The starting design is a 66-residue helical minibinder that lies against a bacterial type-4 uracil-DNA glycosylase, an enzyme that removes uracil from DNA.

Target: MDSKTVKLNEIAKEIERCDVCKKDKSGKAVPGEGNPDAEIVFVGEAPGRQEAKIGRPFVGRSGKFLRSLIREIGLVEEEVFITSPVKYLPDRGTPTSKDIAHGKIHLEKQLEIIDPKIIVLLGSVAAQGVLEEKIPIKKNHGNNIKKDRKLYFITFHPSAAIRFPPLKKLIMEDFEKLKSIL

Starting design: SAAEELYFAAIEVLVDKGSQSDDVLDRIEDIMRRGRNKREIRREMRRFFRENVNFENIDELLAIFR

Predicted structure:
């Protein structure tokens, strides 16, 4: 195994034994998965029920849609990395700000190891977890922030997009824009 | 439909201010699908938000289903 793979596996074990992550959560840890050398990382929100059952990110309804968008823009799923700030399924409701802030601790380590050039923020929780900013997604989708030789691309979470046709159209347009900057 | 419009209004609030996970949105969908009438849907949706979702703007969501 290469050095990045070993380091990412160590972080996954930290997440699996982290009592703070597990508080008011259930199911398996979902640390993230993909290429340790990925040029592009997709950041979501938190595991759903299917993700928590399997231990893999984005395997439910919205996950299947995200993976189809990745393929549509010419990427192979094995070339990217997919993760979220919150690593366990919340028992009730949305992740709290404390959940996101704690998850950022593990997420930062993962991003430092992978060192991608592009980080795709799939919704407001991703933006808060990565940038510590409450970015209005409706206003800023399709835009990017350039910082420290990295590009942070802002778009909708696929879960909302698959359920609301106007948002589905917009996320598809955003992914075409993302394709143009790869 | 009027029920569908309420659902879309909730999604729009959640986009910037709440959860967009499959778990939360699937549960909202189930309430919409199982509701026998608009009054029941509104009541069950308000209960769901109060009990199950941590929103900074819960009053805005509750107003949709008043």
């Amino acid at each position: 195994m290469d050095s990045k793979t070993v380091k990412l596996n160590e972080i996954a074990k930290e997440i699996e034994r982290c009592d703070v992550c597990k508080k008011d959560k259930s199911g398996k840890a979902v640390p993230g998965e993909g290429n340790p050398d990925a040029e592009i990382v997709f950041v979501g929100e938190a595991p759903g029920r299917q993700e928590a059952k399997i231990g893999r990110p984005f395997v439910g309804r919205s996950g299947k849609f995200l993976r189809s968008l990745i393929r549509e823009i010419g990427l192979v799923e094995e070339e990217v990395f997919i993760t979220s700030p919150v690593k366990y399924l919340p028992d009730r409701g949305t992740p709290t700000s404390k959940d996101i802030a704690h998850g950022k601790i593990h997420l930062e380590k993962q991003l430092e190891i992978i060192d991608p050039k592009i980080i795709v923020l799939l919704g407001s929780v991703a933006a808060q977890g990565v940038l510590e900013e409450k970015i209005p997604i409706k206003k800023n989708h399709g835009n990017n922030i350039k910082k420290d030789r990295k590009l942070y691309f802002i778009t909708f979470h696929p879960s909302a997009a698959i359920r609301f046709p106007p948002l589905k159209k917009l996320i598809m347009e955003d992914f075409e824009k993302l394709k143009s900057i790869l | 439909s009027a029920a569908e419009e309420l659902y879309f209004a909730a999604i729009e609030v959640l986009v910037d201010k709440g959860s967009q996970s499959d778990d939360v949105l699937d549960r909202i969908e189930d309430i919409m699908r199982r509701g026998r009438n608009k009054r029941e849907i509104r009541r069950e949706m308000r209960r769901f938000f109060r009990e199950n979702v941590n929103f900074e703007n819960i009053d805005e969501l509750l107003a949709i289903f008043r």

All the structures and effects described here come from a structural model, so they are plausible predictions that no measurement has checked.

The binder's first helix lays Phe8, Ile11 and Val15 on a nonpolar patch that includes the target's Phe156 and Phe164. The following loop reaches the target's Glu45 and Ser159. The second helix offers acidic side chains to the target's Arg49, Arg61 and Arg163, and a later loop rests near the target's Thr94. Each step swaps one or more binder residues in the parent, the best design so far.

The first step is S19Y/Q20E/D23G. The binder's Ser19 hydrogen-bonds to the target's Glu45, Gln20 holds Glu45 and Ser159 through its backbone, and Asp23 forms a salt bridge with Arg49. The variant scores level with the parent and is set aside. Tyr19 keeps only a contact with the target's Thr94, Glu20 bonds to Ser124 and Ala160, and Gly23 gives up the bridge. Gains and losses may roughly cancel.

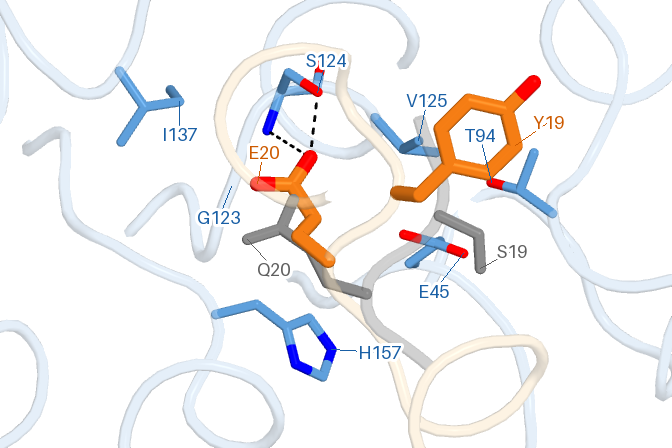
Q20E and S19Y near the target's Glu45, Thr94, Ser124 and His157, with old side chains gray, new ones orange and target residues blue. These views use one predicted model apiece and draw its polar contacts as dashes; only those that persist from model to model count as bonds in the text.

Y7R replaces a first-helix tyrosine that leans on the target's Arg163. The swap is computed to be neutral, and the parent stays. Arg7 hydrogen-bonds to the backbone of that arginine, so a polar contact appears able to stand in for the ring.

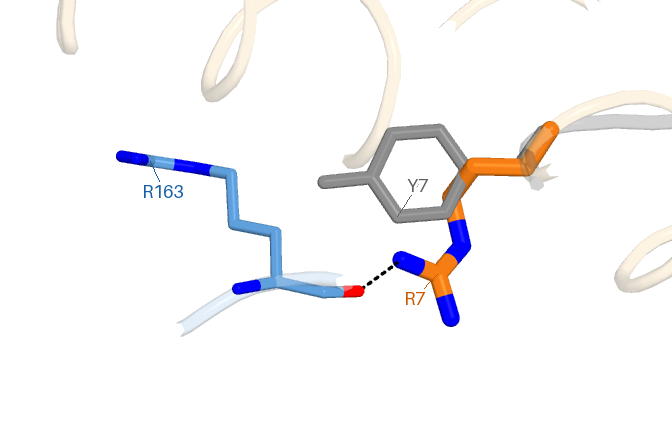
Y7R beside the target's Arg163.

In F8Y/Q20E/I64V, the binder's Phe8 starts out against the target's Phe164 and Pro165, Gln20 lies along His157 and Ala160, and Ile64 has no lasting contact with the target. The result is on a par with the parent and is not kept. Tyr8 covers the same surface, and Val64 stays out of the interface. Glu20 preserves the backbone bonds to Glu45 and Ser159, though it brings a negative charge close to Glu45.

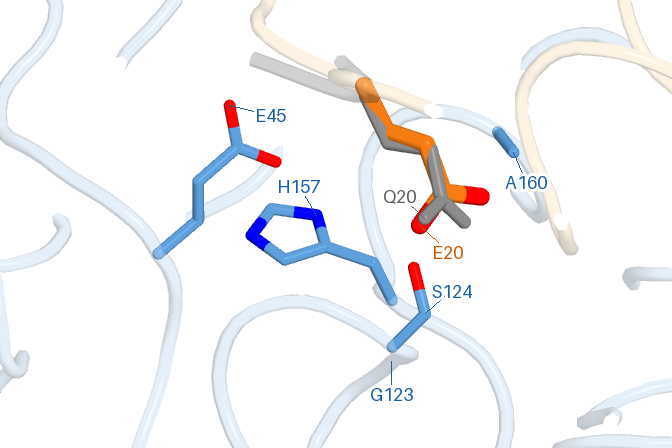
Q20E among the target's Glu45, Ser124, His157 and Ala160.

Q20T changes that loop residue alone, removing the glutamine that rests on the target's His157 and Ala160. It scores above the parent and takes its place. Thr20 keeps the backbone bonds and the Ala160 contact but leaves His157. The binder's Ser21 gains a backbone bond to Ser159, and its Asn52 engages Arg92 and Thr94. A short, branched side chain may settle the loop better than the longer glutamine or glutamate.

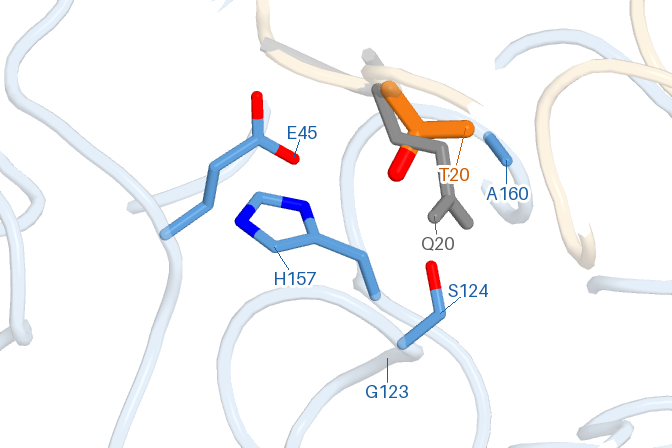
Q20T with the target's Glu45, Ser124, His157 and Ala160.

I11L alters a first-helix isoleucine that sits against the target's Arg163 and Phe164. The swap is computed to be unfavorable and is dropped. Leu11 touches Ala160 and Phe164 but no longer Arg163, and the binder's Tyr7, Glu12 and Val15 each lose a contact. Since the two side chains are isomers, shape is the likely cause: moving the branch point may shift how the helix sits.

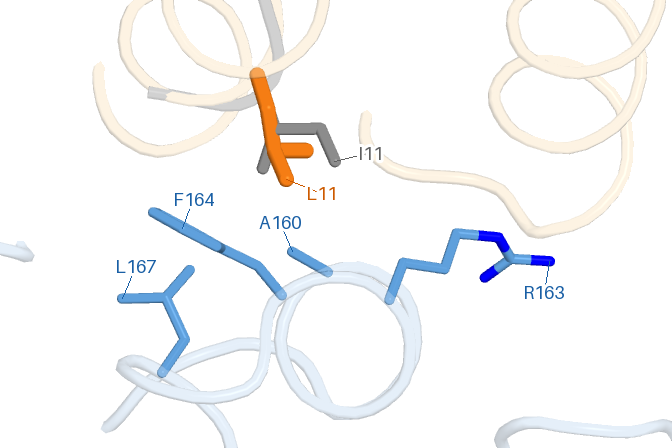
I11L facing the target's Ala160, Arg163, Phe164 and Leu167.

E5R reverses a charge near the start of the first helix, where Glu5 has no regular partner on the target. It scores much like the parent, which is retained. Arg5 finds no partner either, and although some distant contacts rearrange, this position seems indifferent to charge.

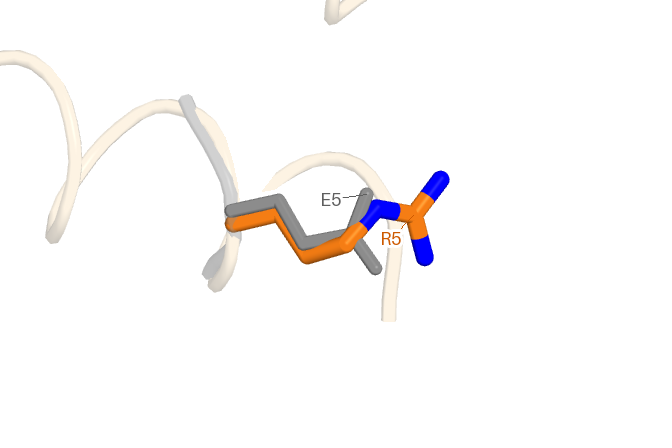
E5R, with no target residue near enough to be drawn.

E56D shortens a binder loop glutamate that pairs with the target's Lys134. The computed effect is negligible, and the swap is not adopted. Asp56 loses the salt bridge, which suggests that this pair adds little, as is common for charges exposed to water.

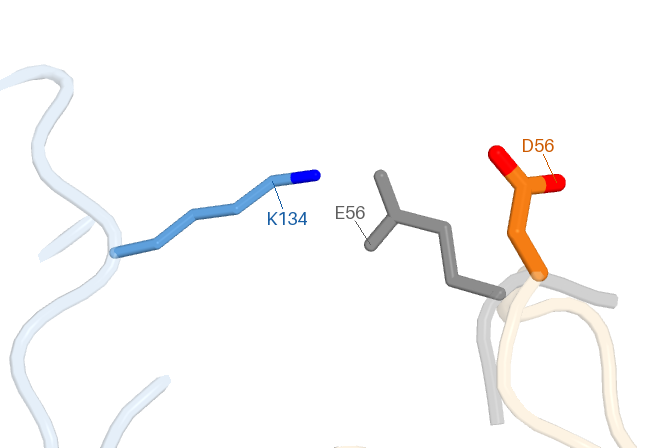
E56D and the target's Lys134.

Y7M/S19Q/D23R touches the binder's Tyr7, which lies on the target's Arg163, Ser19, which bonds to Glu45, and Asp23, which pairs with Arg49 and touches Leu89. The variant scores far below the parent and is discarded. Met7 only grazes Arg163, Gln19 bonds to Thr94 instead of Glu45, and Arg23 puts a positive charge beside Arg49. The binder's Thr20 also loses its bond to Glu45. Repulsion and a loosened loop are both plausible causes, but the swaps cannot be separated.

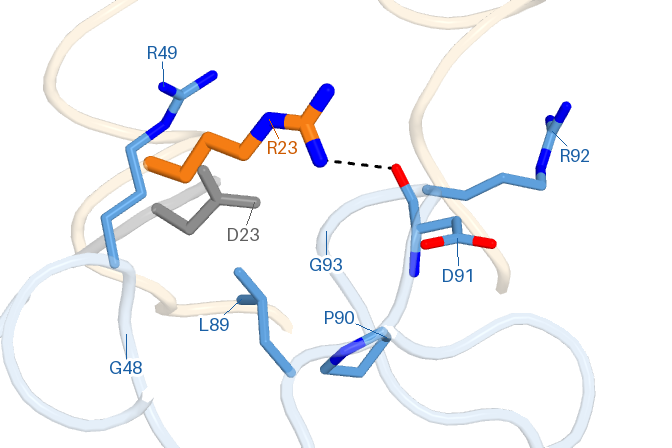
D23R near the target's Arg49 and the loop from Leu89 to Gly93.

N54M removes a binder loop asparagine that, in the parent, hydrogen-bonds to the target's Thr94 and the backbone of Pro95. The outcome is essentially a tie, so the parent stands. Met54 lies along Thr94, Pro95 and Thr96, and its nonpolar contact may make up for the lost bonds.

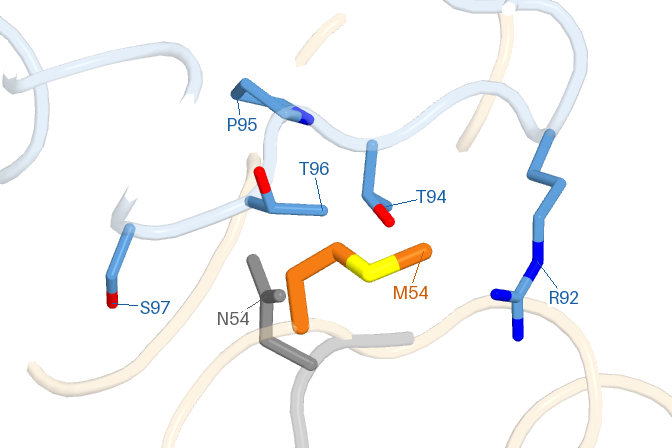
N54M alongside the target's Thr94, Pro95 and Thr96.

The next step is V15R/D22E/E51Y. The binder's Val15 nestles against the target's Ile137 and Phe156, Asp22 bonds to Ser62 and Ser159 while pairing with Arg163, and the binder's Glu51 just brushes Arg92. The combination is computed to be strongly unfavorable and is abandoned. The model cannot place this variant reliably, so its contacts are unknown. Arginine would bring bulk and charge to a nonpolar site, and glutamate could overreach the aspartate's tight network, but neither is tested alone.

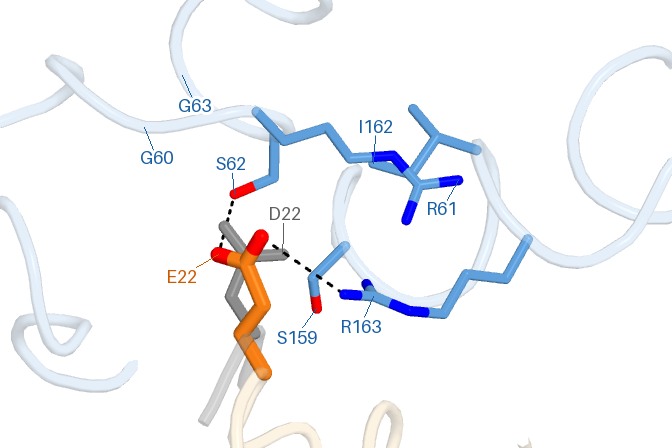
D22E with the target's Arg61, Ser62, Ser159 and Arg163.

F8Y/E29D/E51R involves the binder's Phe8, which rests on the target's Phe164, Glu29, which bridges to Arg61 and Arg163, and Glu51, at the fringe near Arg92. It is computed to be favorable and becomes the parent. Tyr8 reaches Pro165 as well as Phe164, Asp29 keeps both bridges, and Arg51 bonds to Arg92 through its backbone. The binder's Thr20 adds a backbone bond to His157. No single swap can take the credit, particularly as F8Y has already appeared in a neutral combination.

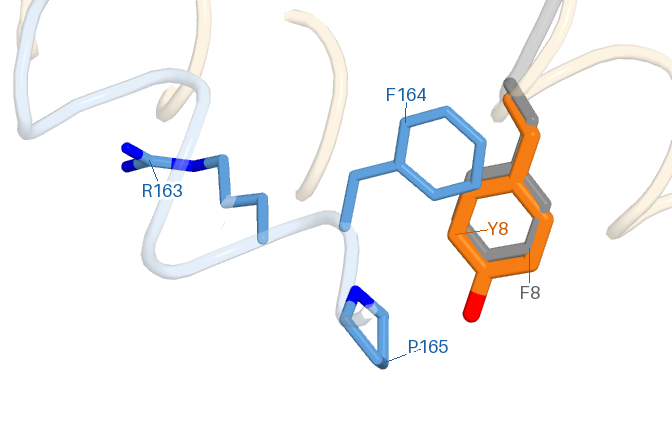
F8Y against the target's Arg163, Phe164 and Pro165.

A2E adds a charge at the binder's amino end, where Ala2 makes no persistent contact. It scores alongside the parent and is left out. Glu2 also stays clear of the target, presumably facing solvent.

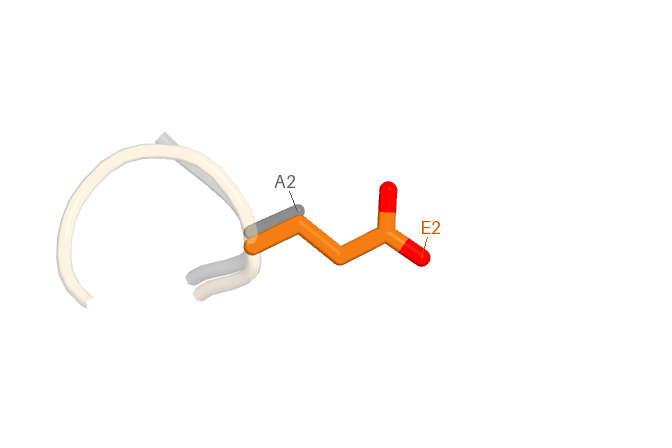
A2E, with no target residue within drawing distance.

In Y8Q/L25K/N52S, the binder's Tyr8 initially covers the target's Phe164 and Pro165, Leu25 fits against Ser159, Ala160 and Arg163, and Asn52 touches Arg92. The variant falls far below the parent and goes no further. No dependable pose emerges. The swaps remove an aromatic ring and put a lysine where a leucine sat beside Arg163, so lost nonpolar contact and charge repulsion are reasonable guesses.

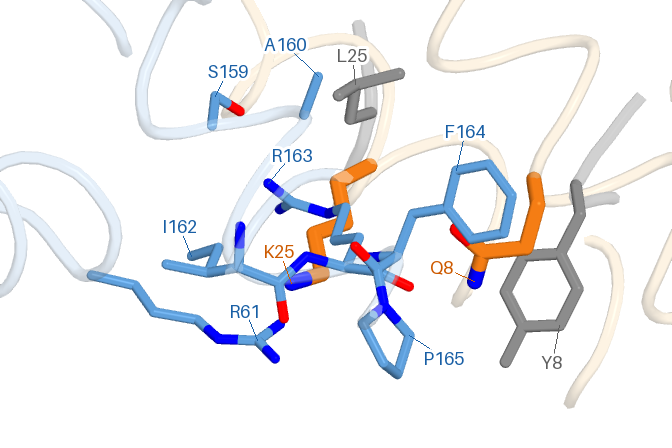
L25K and Y8Q laid onto the parent's pose, near the target's Ser159, Ala160, Arg163, Phe164 and Pro165.

S21G/D23S/R27Q changes the turn into the second helix and that helix's early residues. The binder's Ser21 only skims the target's Glu45, Gly93 and Ser159, Asp23 pairs with Arg49, and Arg27 sits near that same positive charge. This set scores above the parent and is carried forward. Gly21 bonds to Glu45 through its backbone, while Ser23 and Gln27 bond to the backbones of Gly93 and Asp91. The binder's Asp30 takes over the bridge to Arg49. Together, the swaps probably relieve repulsion and let the helix lie closer to the target's loop.

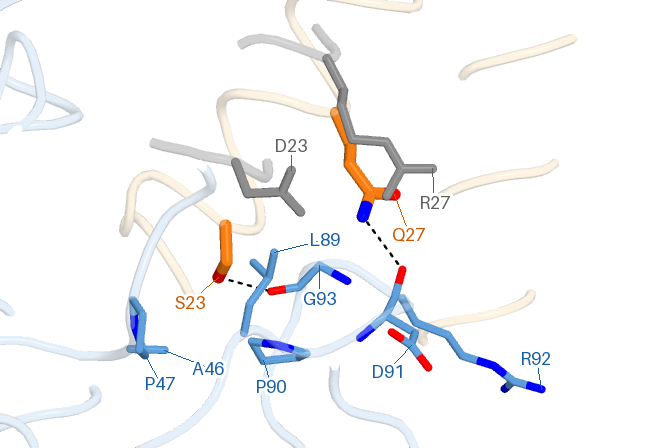
D23S and R27Q beside the target's Asp91, Arg92 and Gly93.

Y7R/S23D/V24E acts on the binder's Tyr7, now hardly in contact with the target's Arg163, and on Ser23 and Val24, which both hydrogen-bond to the backbone of Gly93. It is computed to be strongly unfavorable, and the parent remains. Arg7 bonds to the backbone of Arg163 but lies near its charge, Asp23 returns to Arg49, and Glu24 merely touches Gly93. The bonds to Gly93 vanish, as does Gly21's bond to Glu45. Y7R was neutral alone and Asp23 served in earlier parents, so suspicion falls on Glu24 or on the combination.

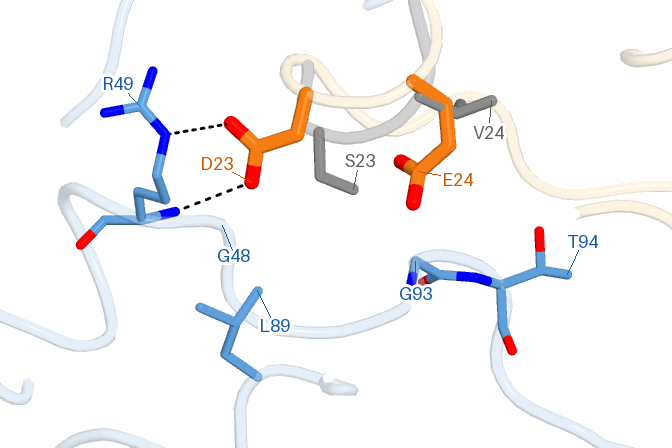
S23D and V24E near the target's Arg49, Leu89, Gly93 and Thr94, with the old binder laid onto the new pose.

The best design carries Q20T, F8Y/E29D/E51R and S21G/D23S/R27Q. It scores far above the start, and its interface is modelled with confidence.

Final design: SAAEELYYAAIEVLVDKGSTGDSVLDQIDDIMRRGRNKREIRREMRRFFRRNVNFENIDELLAIFR

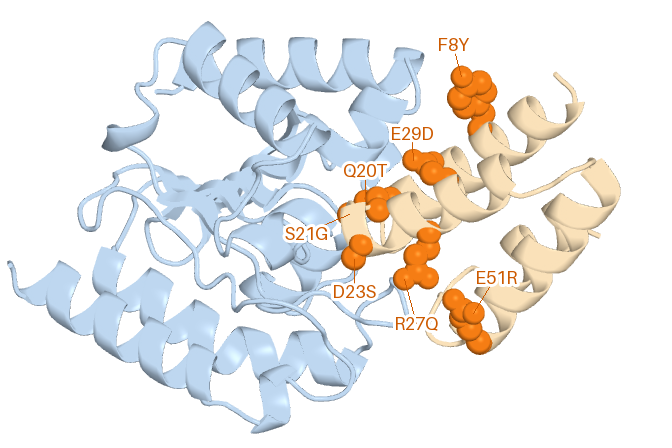
The whole final complex, with the target pale blue, the binder pale orange and side chains that differ from the start as orange spheres.

The predictions favor a binder that covers the target's Phe156, Phe164 and Leu167 with nonpolar side chains: an aromatic ring at position 8, isoleucine rather than leucine at 11, and valine at 15, with Leu25 nearby against Ala160. The binder's Asp16 holds the target's backbone at Ile137 and Lys138. A compact Ser19, Thr20 and Gly21 loop bonds to the target's Glu45, and the binder's Asp22 ties together Ser62, Ser159 and Arg163. Acids at binder positions 26, 29 and 30 meet Arg163 and Arg49, while neutral polar residues at 23 and 27 suit the target's backbone at Gly93 and Asp91.

Binder positions 2, 5, 7, 54 and 56 tolerate the single swaps tried. The predictions argue against new charges at 15, 24 or 25, arginine at 23, a longer acid at 22 and loss of the ring at 8, though each of these warnings comes from a step with several swaps.